# Editing a minibinder against a Thermoprotei HAD family hydrolase

The target is a HAD family hydrolase from Thermoprotei, or possibly one domain of it: MALDKWLTGEDKVFVFDIDGVLIDVGEKVKAVLKELKLNENLDPRKLDVVNRQKFWRLFLSEKYARYDKPRIIGIELLKDRLNKGKVVIVTGRPETLKQLTLEELLKWNIPIHKLTFIFRRKRDRRRDVDFKIEAIANLGNVVEVHDDAEEFLKKVKEIFPKIKLYLHFDDKFIEY

The starting design is a 71-residue minibinder: MTEEDRERSALARALLELWERRGGRVVLKDVLRLGGRYFVVFTLVETNFQLVFEITEEEAREFREVKRRVQ

A model of the two together, with the target as the first chain:
């Protein structure tokens, strides 16, 4: 039996990111920037290499998880898509945050027992774009991707032009 | 309990049996207690897909014991 085929089968597959899609990370971003003594309104993706590495180390730690909030529009979309096919979570969060992440999602009434998760492995040092593209390529029948990273969605569009793409930001999303 | 829920529960049991007998393609990664509920996580080795299933407390004890024996 092809186990991955049974779970995704002929059903449509909807891919969702966590941070910025299911979780509002705005307060966490501000708290980490403040810890680094940087302007709390900066875009972390535009920081220089040194500050960006420091930022992500703290952002992806358990210390700042208390700032995570449910992002209702993303959660409701995920629940809607569970009625239409399979939902797979593809996240840049490392495997070391798996239990914390599952606890957060469960607390916010996301049915984690109906989901498949792909976390970043401990030794996977690739950019988010590269590891996520590989994840999508390993899935069958992906029809939608929901993410807050425009660079990633642009790459998905180039490689998988038939997939519908949704860019999430603030309390909304648009088709990309 | 929906039919989908029943199917997923049966799959979790089948994965445990497959892993105990053969190993290899799937690994019982974790048995977790989250918010008073119990979950098992299996990992597909080739793709690192992590499959989460809800289980009973009795099943959690059984899954943990099997994991201990296999490892």

The site centres on a target strand running from Leu115 to Phe119, which pairs with the binder's third strand. The binder also meets greasy target residues, including Leu3, Trp6, Leu7, Leu102, Leu106 and Ile112, and charged ones such as Glu95, Lys98 and Arg121.

All structures and binding effects here come from computation, not measurement. Each step applies several binder edits together to the parent, the best design so far.

## p.Arg25Trp + p.Phe39Leu + p.Phe49Val

Which way do these edits move the predicted affinity? Sharply downward.

On the binder's third strand, Phe49 rests against target Asp4, Thr116, Ile118, Asn138 and Leu139; valine reaches only Ile118. On the second strand, Leu39 keeps target Ile112 but loses Leu106 and His113. The binder's new loop residue, Trp25, finds target Leu3, apparently too little compensation for shrinking two aromatic side chains.

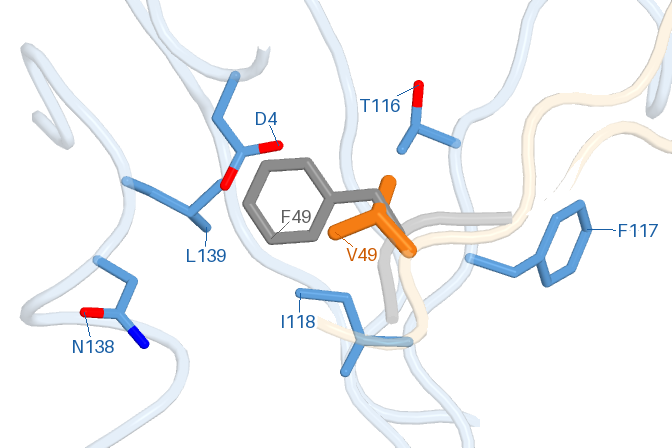
The p.Phe49Val edit near target Thr116, Ile118 and Leu139, with the old side chain gray, the new one orange and target residues blue. The close-ups each come from a single predicted structure, whose polar contacts are dashed; some don't hold up in repeat predictions, and the text doesn't count them.

## p.Glu7Lys + p.Asn48Asp + p.Phe53Arg

Should this variant count as a downgrade from the parent? Yes, it is predicted to bind less well.

The binder's third-strand Asn48 hydrogen-bonds to target Glu95 and the Phe119 backbone. Aspartate, whose charged side chain cannot donate hydrogen bonds, trades these for a salt bridge with target Arg121, possibly a poor exchange. Binder Arg53 only grazes the target, and Lys7 makes no lasting contact.

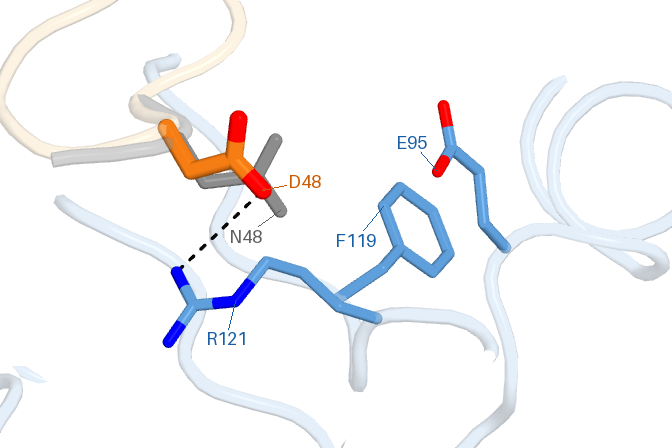
The p.Asn48Asp edit beside target Glu95, Phe119 and Arg121.

## p.Glu7Asp + p.Arg8Met + p.Arg25Ala

Does this variant outperform the parent? No, its computed binding is on par, so the parent stays.

In the binder's first helix, Arg8 hydrogen-bonds to the backbone of target His113, whereas methionine leans on target Trp6. One contact may offset the other. Binder positions 7 and 25 have no stable partner before or after.

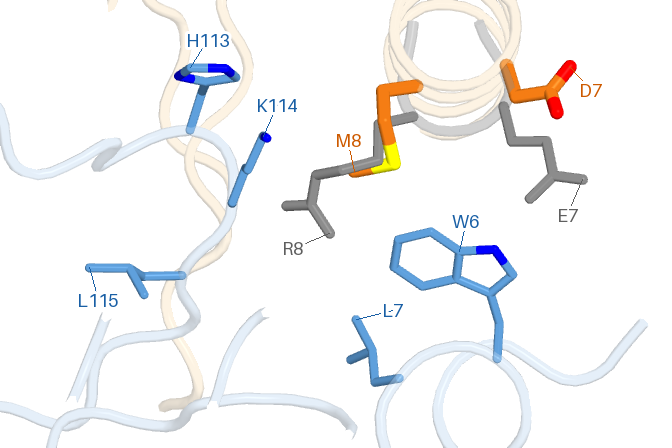
The p.Arg8Met + p.Glu7Asp edits with target Trp6, His113 and Lys114.

## p.Glu4Thr + p.Lys29His + p.Val52Gln

Are these edits favourable or unfavourable for binding? Unfavourable, the prediction says.

The binder's third-strand Val52 sits against target Ile112, His113 and Phe117. Glutamine touches target Leu102 and Phe117 and hydrogen-bonds to the Ile112 and Leu115 backbones, but burying a polar group here may cost more than those bonds repay. Binder His29 settles against target Lys98, which loses its salt bridge to binder Asp30. Binder Thr4 has no firm contact.

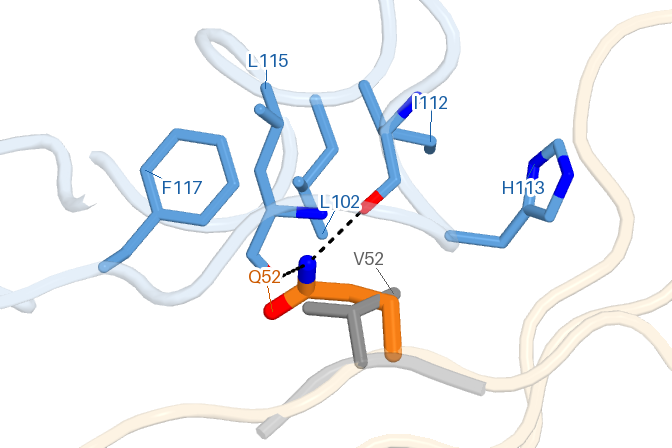
The p.Val52Gln edit among target Leu102, Ile112, Leu115 and Phe117.

## p.Asp5Thr + p.Leu34Tyr + p.Asn48Trp

Is the binder weaker or stronger with these edits? Much weaker, as modelled.

Binder Trp48 still reaches target Glu95 and Arg121 but, like aspartate, loses the hydrogen bond to the Phe119 backbone. On the binder's first strand, Tyr34 leaves target Leu102 and lies against Glu103, Leu106 and Lys107. Either bulky replacement could be responsible, while binder position 5 stays out of contact.

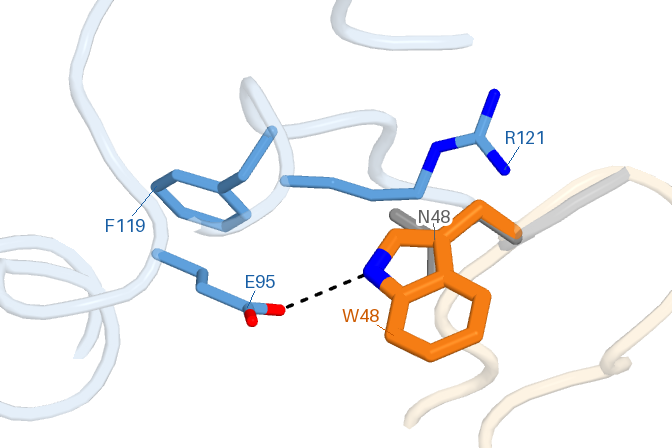
The p.Asn48Trp edit beside target Glu95, Phe119 and Arg121.

## p.Lys29Gln + p.Leu51Val + p.Val52Lys

Would this variant bind better or worse than the parent? It is predicted to bind far worse.

No reliable bound arrangement emerges, so only the old contacts offer clues. Binder Leu51 touches target Leu7 and Thr116, and binder Lys29 skims target Glu95 and Lys98. Putting a charge in the largely nonpolar niche of binder Val52 is a plausible cause, consistent with the earlier glutamine result.

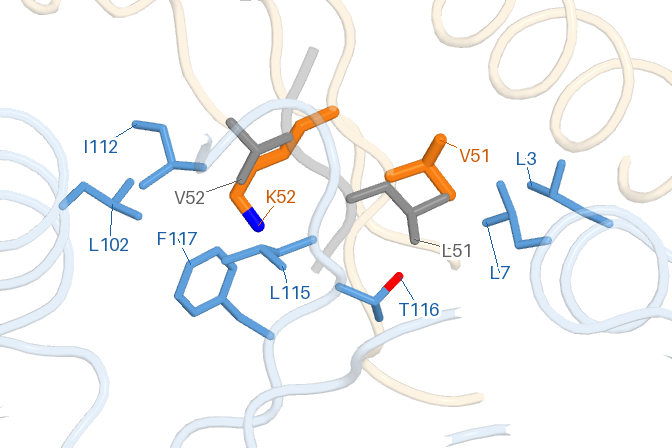
The p.Val52Lys + p.Leu51Val edits laid onto the parent's pose, near target Leu7, Ile112, Thr116 and Phe117.

## p.Arg8Tyr + p.Arg25Leu + p.Gln50Lys

Where does the computed affinity go with these edits? It stays about level, and the parent is retained.

On the binder's third strand, Lys50 preserves the backbone pairing with target Phe117. It gains a salt bridge to target Glu95, but sits close to positively charged Lys98, formerly a hydrogen-bond partner. Attraction and repulsion may cancel. Binder Tyr8 and Leu25 find no lasting partners.

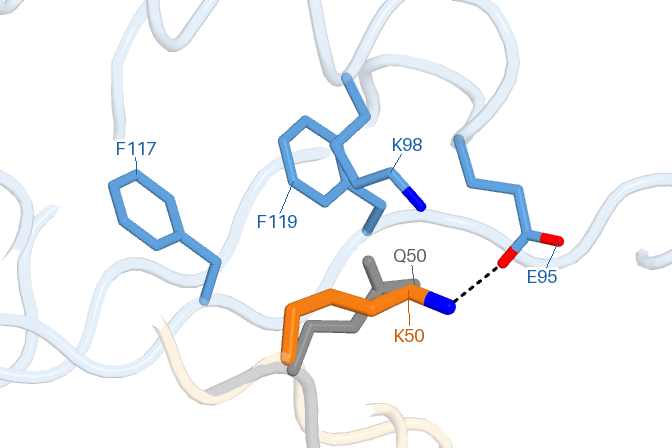
The p.Gln50Lys edit with target Glu95, Lys98, Phe117 and Phe119.

## p.Leu15Phe + p.Gly35Arg + p.Leu51Pro

Is this combination a downgrade from the parent? No, it is a predicted upgrade and becomes the new parent.

In the binder's first helix, Leu15 only brushes target Leu3, while the larger phenylalanine reaches Trp6 and Leu7. In a binder loop, Arg35 extends along target Glu103, Leu106 and Lys107, forming a salt bridge with Glu103 where glycine offered almost nothing.

Proline often disrupts strands, yet binder Pro51 keeps target Leu7 while losing Thr116, and its neighbour Val52 gains a backbone hydrogen bond with target Leu115. Any of the three edits could contribute.

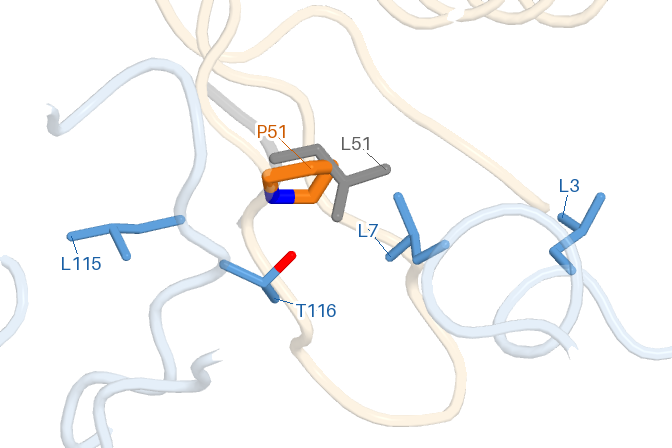
The p.Leu51Pro edit near target Leu3, Leu7, Leu115 and Thr116.

## p.Phe15Trp + p.Phe49Tyr + p.Glu54His

Can we say this variant outperforms its parent? No, it underperforms in the prediction.

Binder Trp15 retains target Trp6 and Leu7, and binder His54 retains target His113. The larger change is at binder Tyr49, which hydrogen-bonds to the backbones of target Asn138 and Leu139 but loses Leu7 and Thr116. Accommodating the hydroxyl may pull the ring away from useful packing.

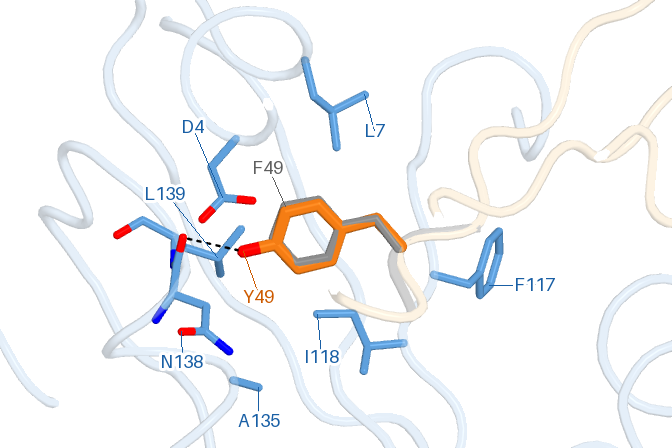
The p.Phe49Tyr edit among target Leu7, Ile118, Asn138 and Leu139.

## p.Arg35Val + p.Asn48Met + p.Glu54Ser

Do these edits help or hinder binding? They are expected to hinder it greatly.

The variant cannot be placed on the target with confidence. Valine cannot reproduce binder Arg35's salt bridge with target Glu103, nor can methionine supply the side-chain hydrogen bond from binder Asn48 to target Phe119. Serine also shortens the binder residue lying against target His113. These likely losses may add up.

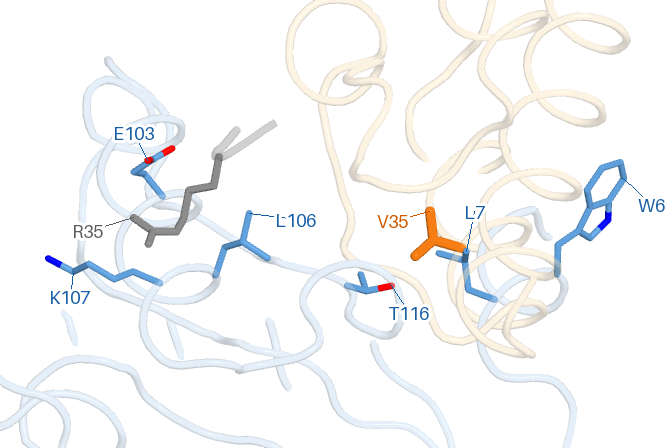
The p.Arg35Val edit laid onto the parent's pose, near target Glu103, Leu106 and Lys107.

## p.Leu11Met + p.Leu34Gln + p.Arg37Lys

Weaker or stronger with this trio? Predicted binding is far weaker.

Again there is no trustworthy complex to inspect. In the parent, binder Leu11 touches target Trp6, binder Leu34 covers target Gln99 and Leu102, and binder Arg37 hardly engages. Polar glutamine may cover Leu102 poorly, which would echo the loss of that contact with tyrosine.

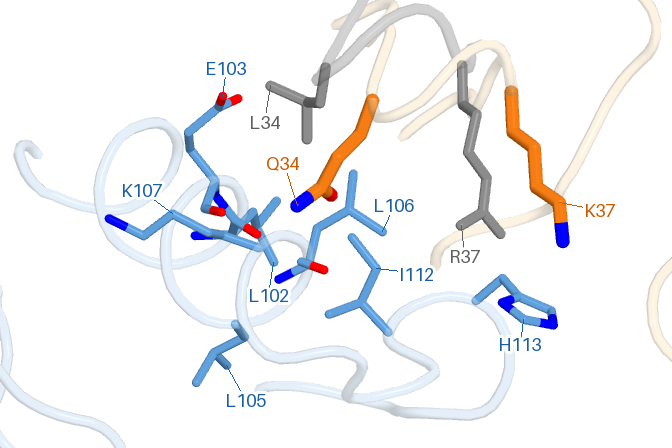
The p.Leu34Gln + p.Arg37Lys edits laid onto the parent's pose, near target Leu102, Leu106 and His113.

## p.Lys29Met + p.Asp30Glu + p.Phe49Glu

Should we expect better or worse binding than the parent's? Neither; it computes as about the same, and the edits are not kept.

Binder Glu49 gives up some of the ring's contacts but still lies against target Thr116, Ile118 and Leu139, and adds a salt bridge with Lys86. That pairing may make up for lost bulk. On the binder's first strand, Met29 drops a salt bridge to target Glu95, while Glu30 maintains the one to target Lys98.

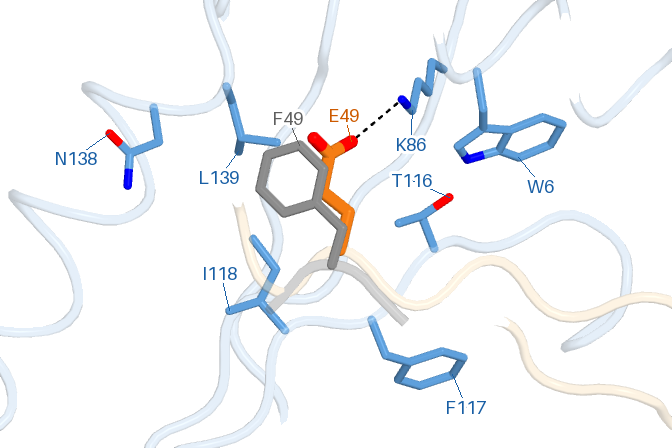
The p.Phe49Glu edit with target Lys86, Thr116, Ile118 and Leu139.

## p.Arg8Gln + p.Phe39Tyr + p.Val41Thr

In which direction does the modelled affinity shift? Hardly at all, so the parent stands.

On the binder's second strand, Tyr39 holds target Leu106 and Ile112 but loses His113, and Thr41 turns a glancing contact with target Lys98 into a hydrogen bond. Binder Gln8 touches target His113 without arginine's bond to its backbone. Small gains and losses seem to balance.

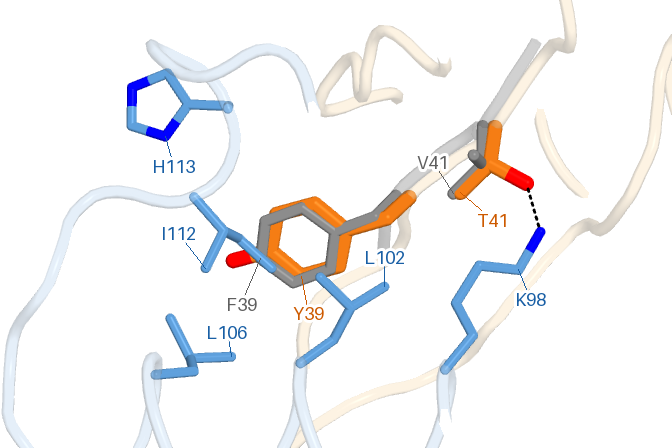
The p.Phe39Tyr + p.Val41Thr edits near target Lys98, Leu106, Ile112 and His113.

## p.Arg8Trp + p.Arg37Ser + p.Phe49Ile

Does this set amount to a downgrade? Yes, predicted binding falls.

Binder Ile49 touches target Thr116, Ile118 and Leu139, as glutamate did, but has no salt bridge to offset losing Asp4, Leu7 and Asn138. That may explain the difference. Binder Trp8 also swaps a hydrogen bond for packing against target His113 and Lys114, and binder Ser37 makes no stable contact.

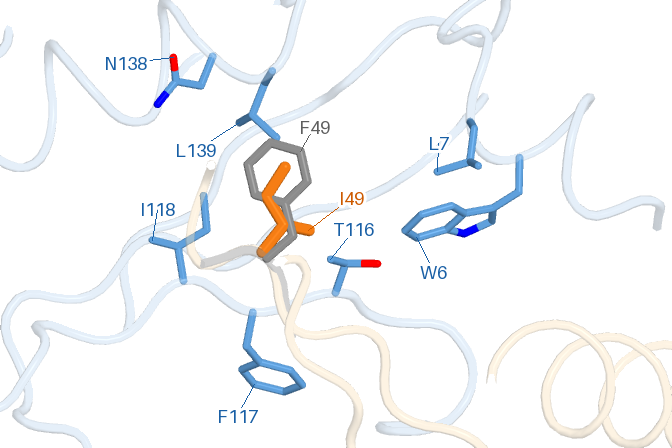
The p.Phe49Ile edit among target Leu7, Thr116, Ile118 and Leu139.

## p.Trp19Tyr + p.Phe49Glu + p.Gln50Ser

Is it fair to say this variant outperforms the parent? Yes, it is predicted to bind better, and its edits are kept.

Binder Glu49 again pairs with target Lys86 and rests on Thr116, Ile118 and Leu139, now touching Trp6 too. Binder Ser50 loses glutamine's hydrogen bonds to target Glu95 and Lys98 but preserves the backbone pairing with Phe117. In the binder's first helix, position 19 remains out of contact, while Leu11 and Ala14 pick up target Ala2 and Leu3, respectively.

Glu49 also appeared in a neutral step, so the accompanying edits probably matter, though the contacts do not settle how.

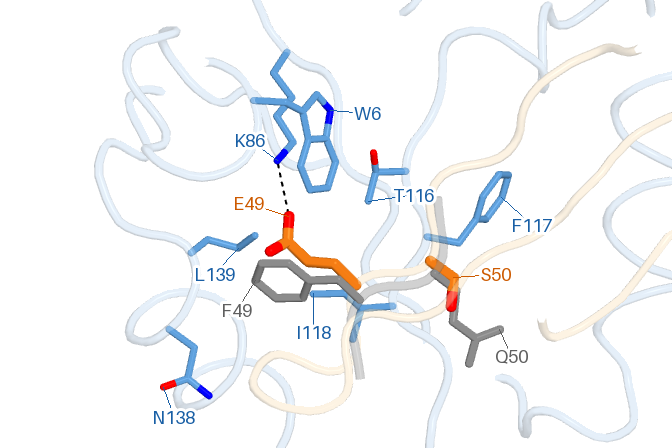
The p.Phe49Glu + p.Gln50Ser edits with target Trp6, Lys86, Phe117 and Ile118.

## The resulting design and what the target wants

The best design carries p.Leu15Phe + p.Trp19Tyr + p.Gly35Arg + p.Phe49Glu + p.Gln50Ser + p.Leu51Pro. It is predicted to bind far better than the start, with a confidently modelled interface.

Its sequence is: MTEEDRERSALARAFLELYERRGGRVVLKDVLRLRGRYFVVFTLVETNESPVFEITEEEAREFREVKRRVQ

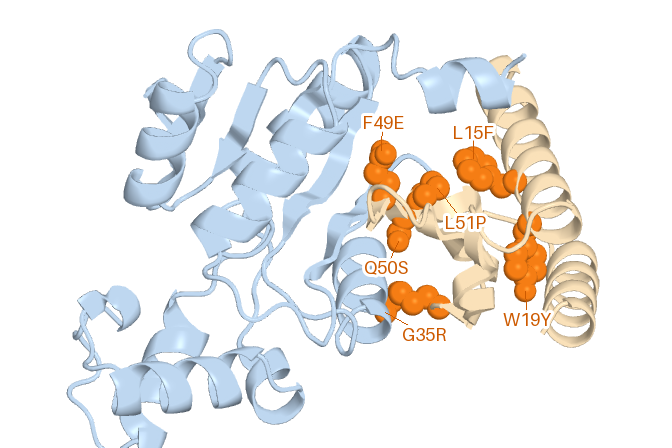
The whole final complex, with the target pale blue, the binder pale orange and side chains that differ from the start as orange spheres.

Because edits always came in groups, preferences at single positions are inferences. The predictions favour a binder whose third strand pairs with the backbone of target Phe117 and Leu115 through positions 50 and 52. Along that strand, they favour asparagine at 48 to hydrogen-bond with target Phe119, and nonpolar valine at 52. Position 49 suits either a broadly packing phenylalanine or a glutamate that reaches target Lys86. Position 50 accepts several polar side chains, and 51 accommodates proline.

Around the strand, the predictions favour binder Leu34 against target Leu102, an aromatic ring at binder 39 over target Leu106 and Ile112, and an acid at binder 30 facing target Lys98. Binder Phe15 near target Trp6 and binder Arg35 along target Leu106 and Lys107 extend the interface.

On the same computed evidence, the binder changes to avoid are replacing Asn48, putting glutamine or lysine at 52, using tyrosine or glutamine at 34, and placing valine, isoleucine or tyrosine at 49.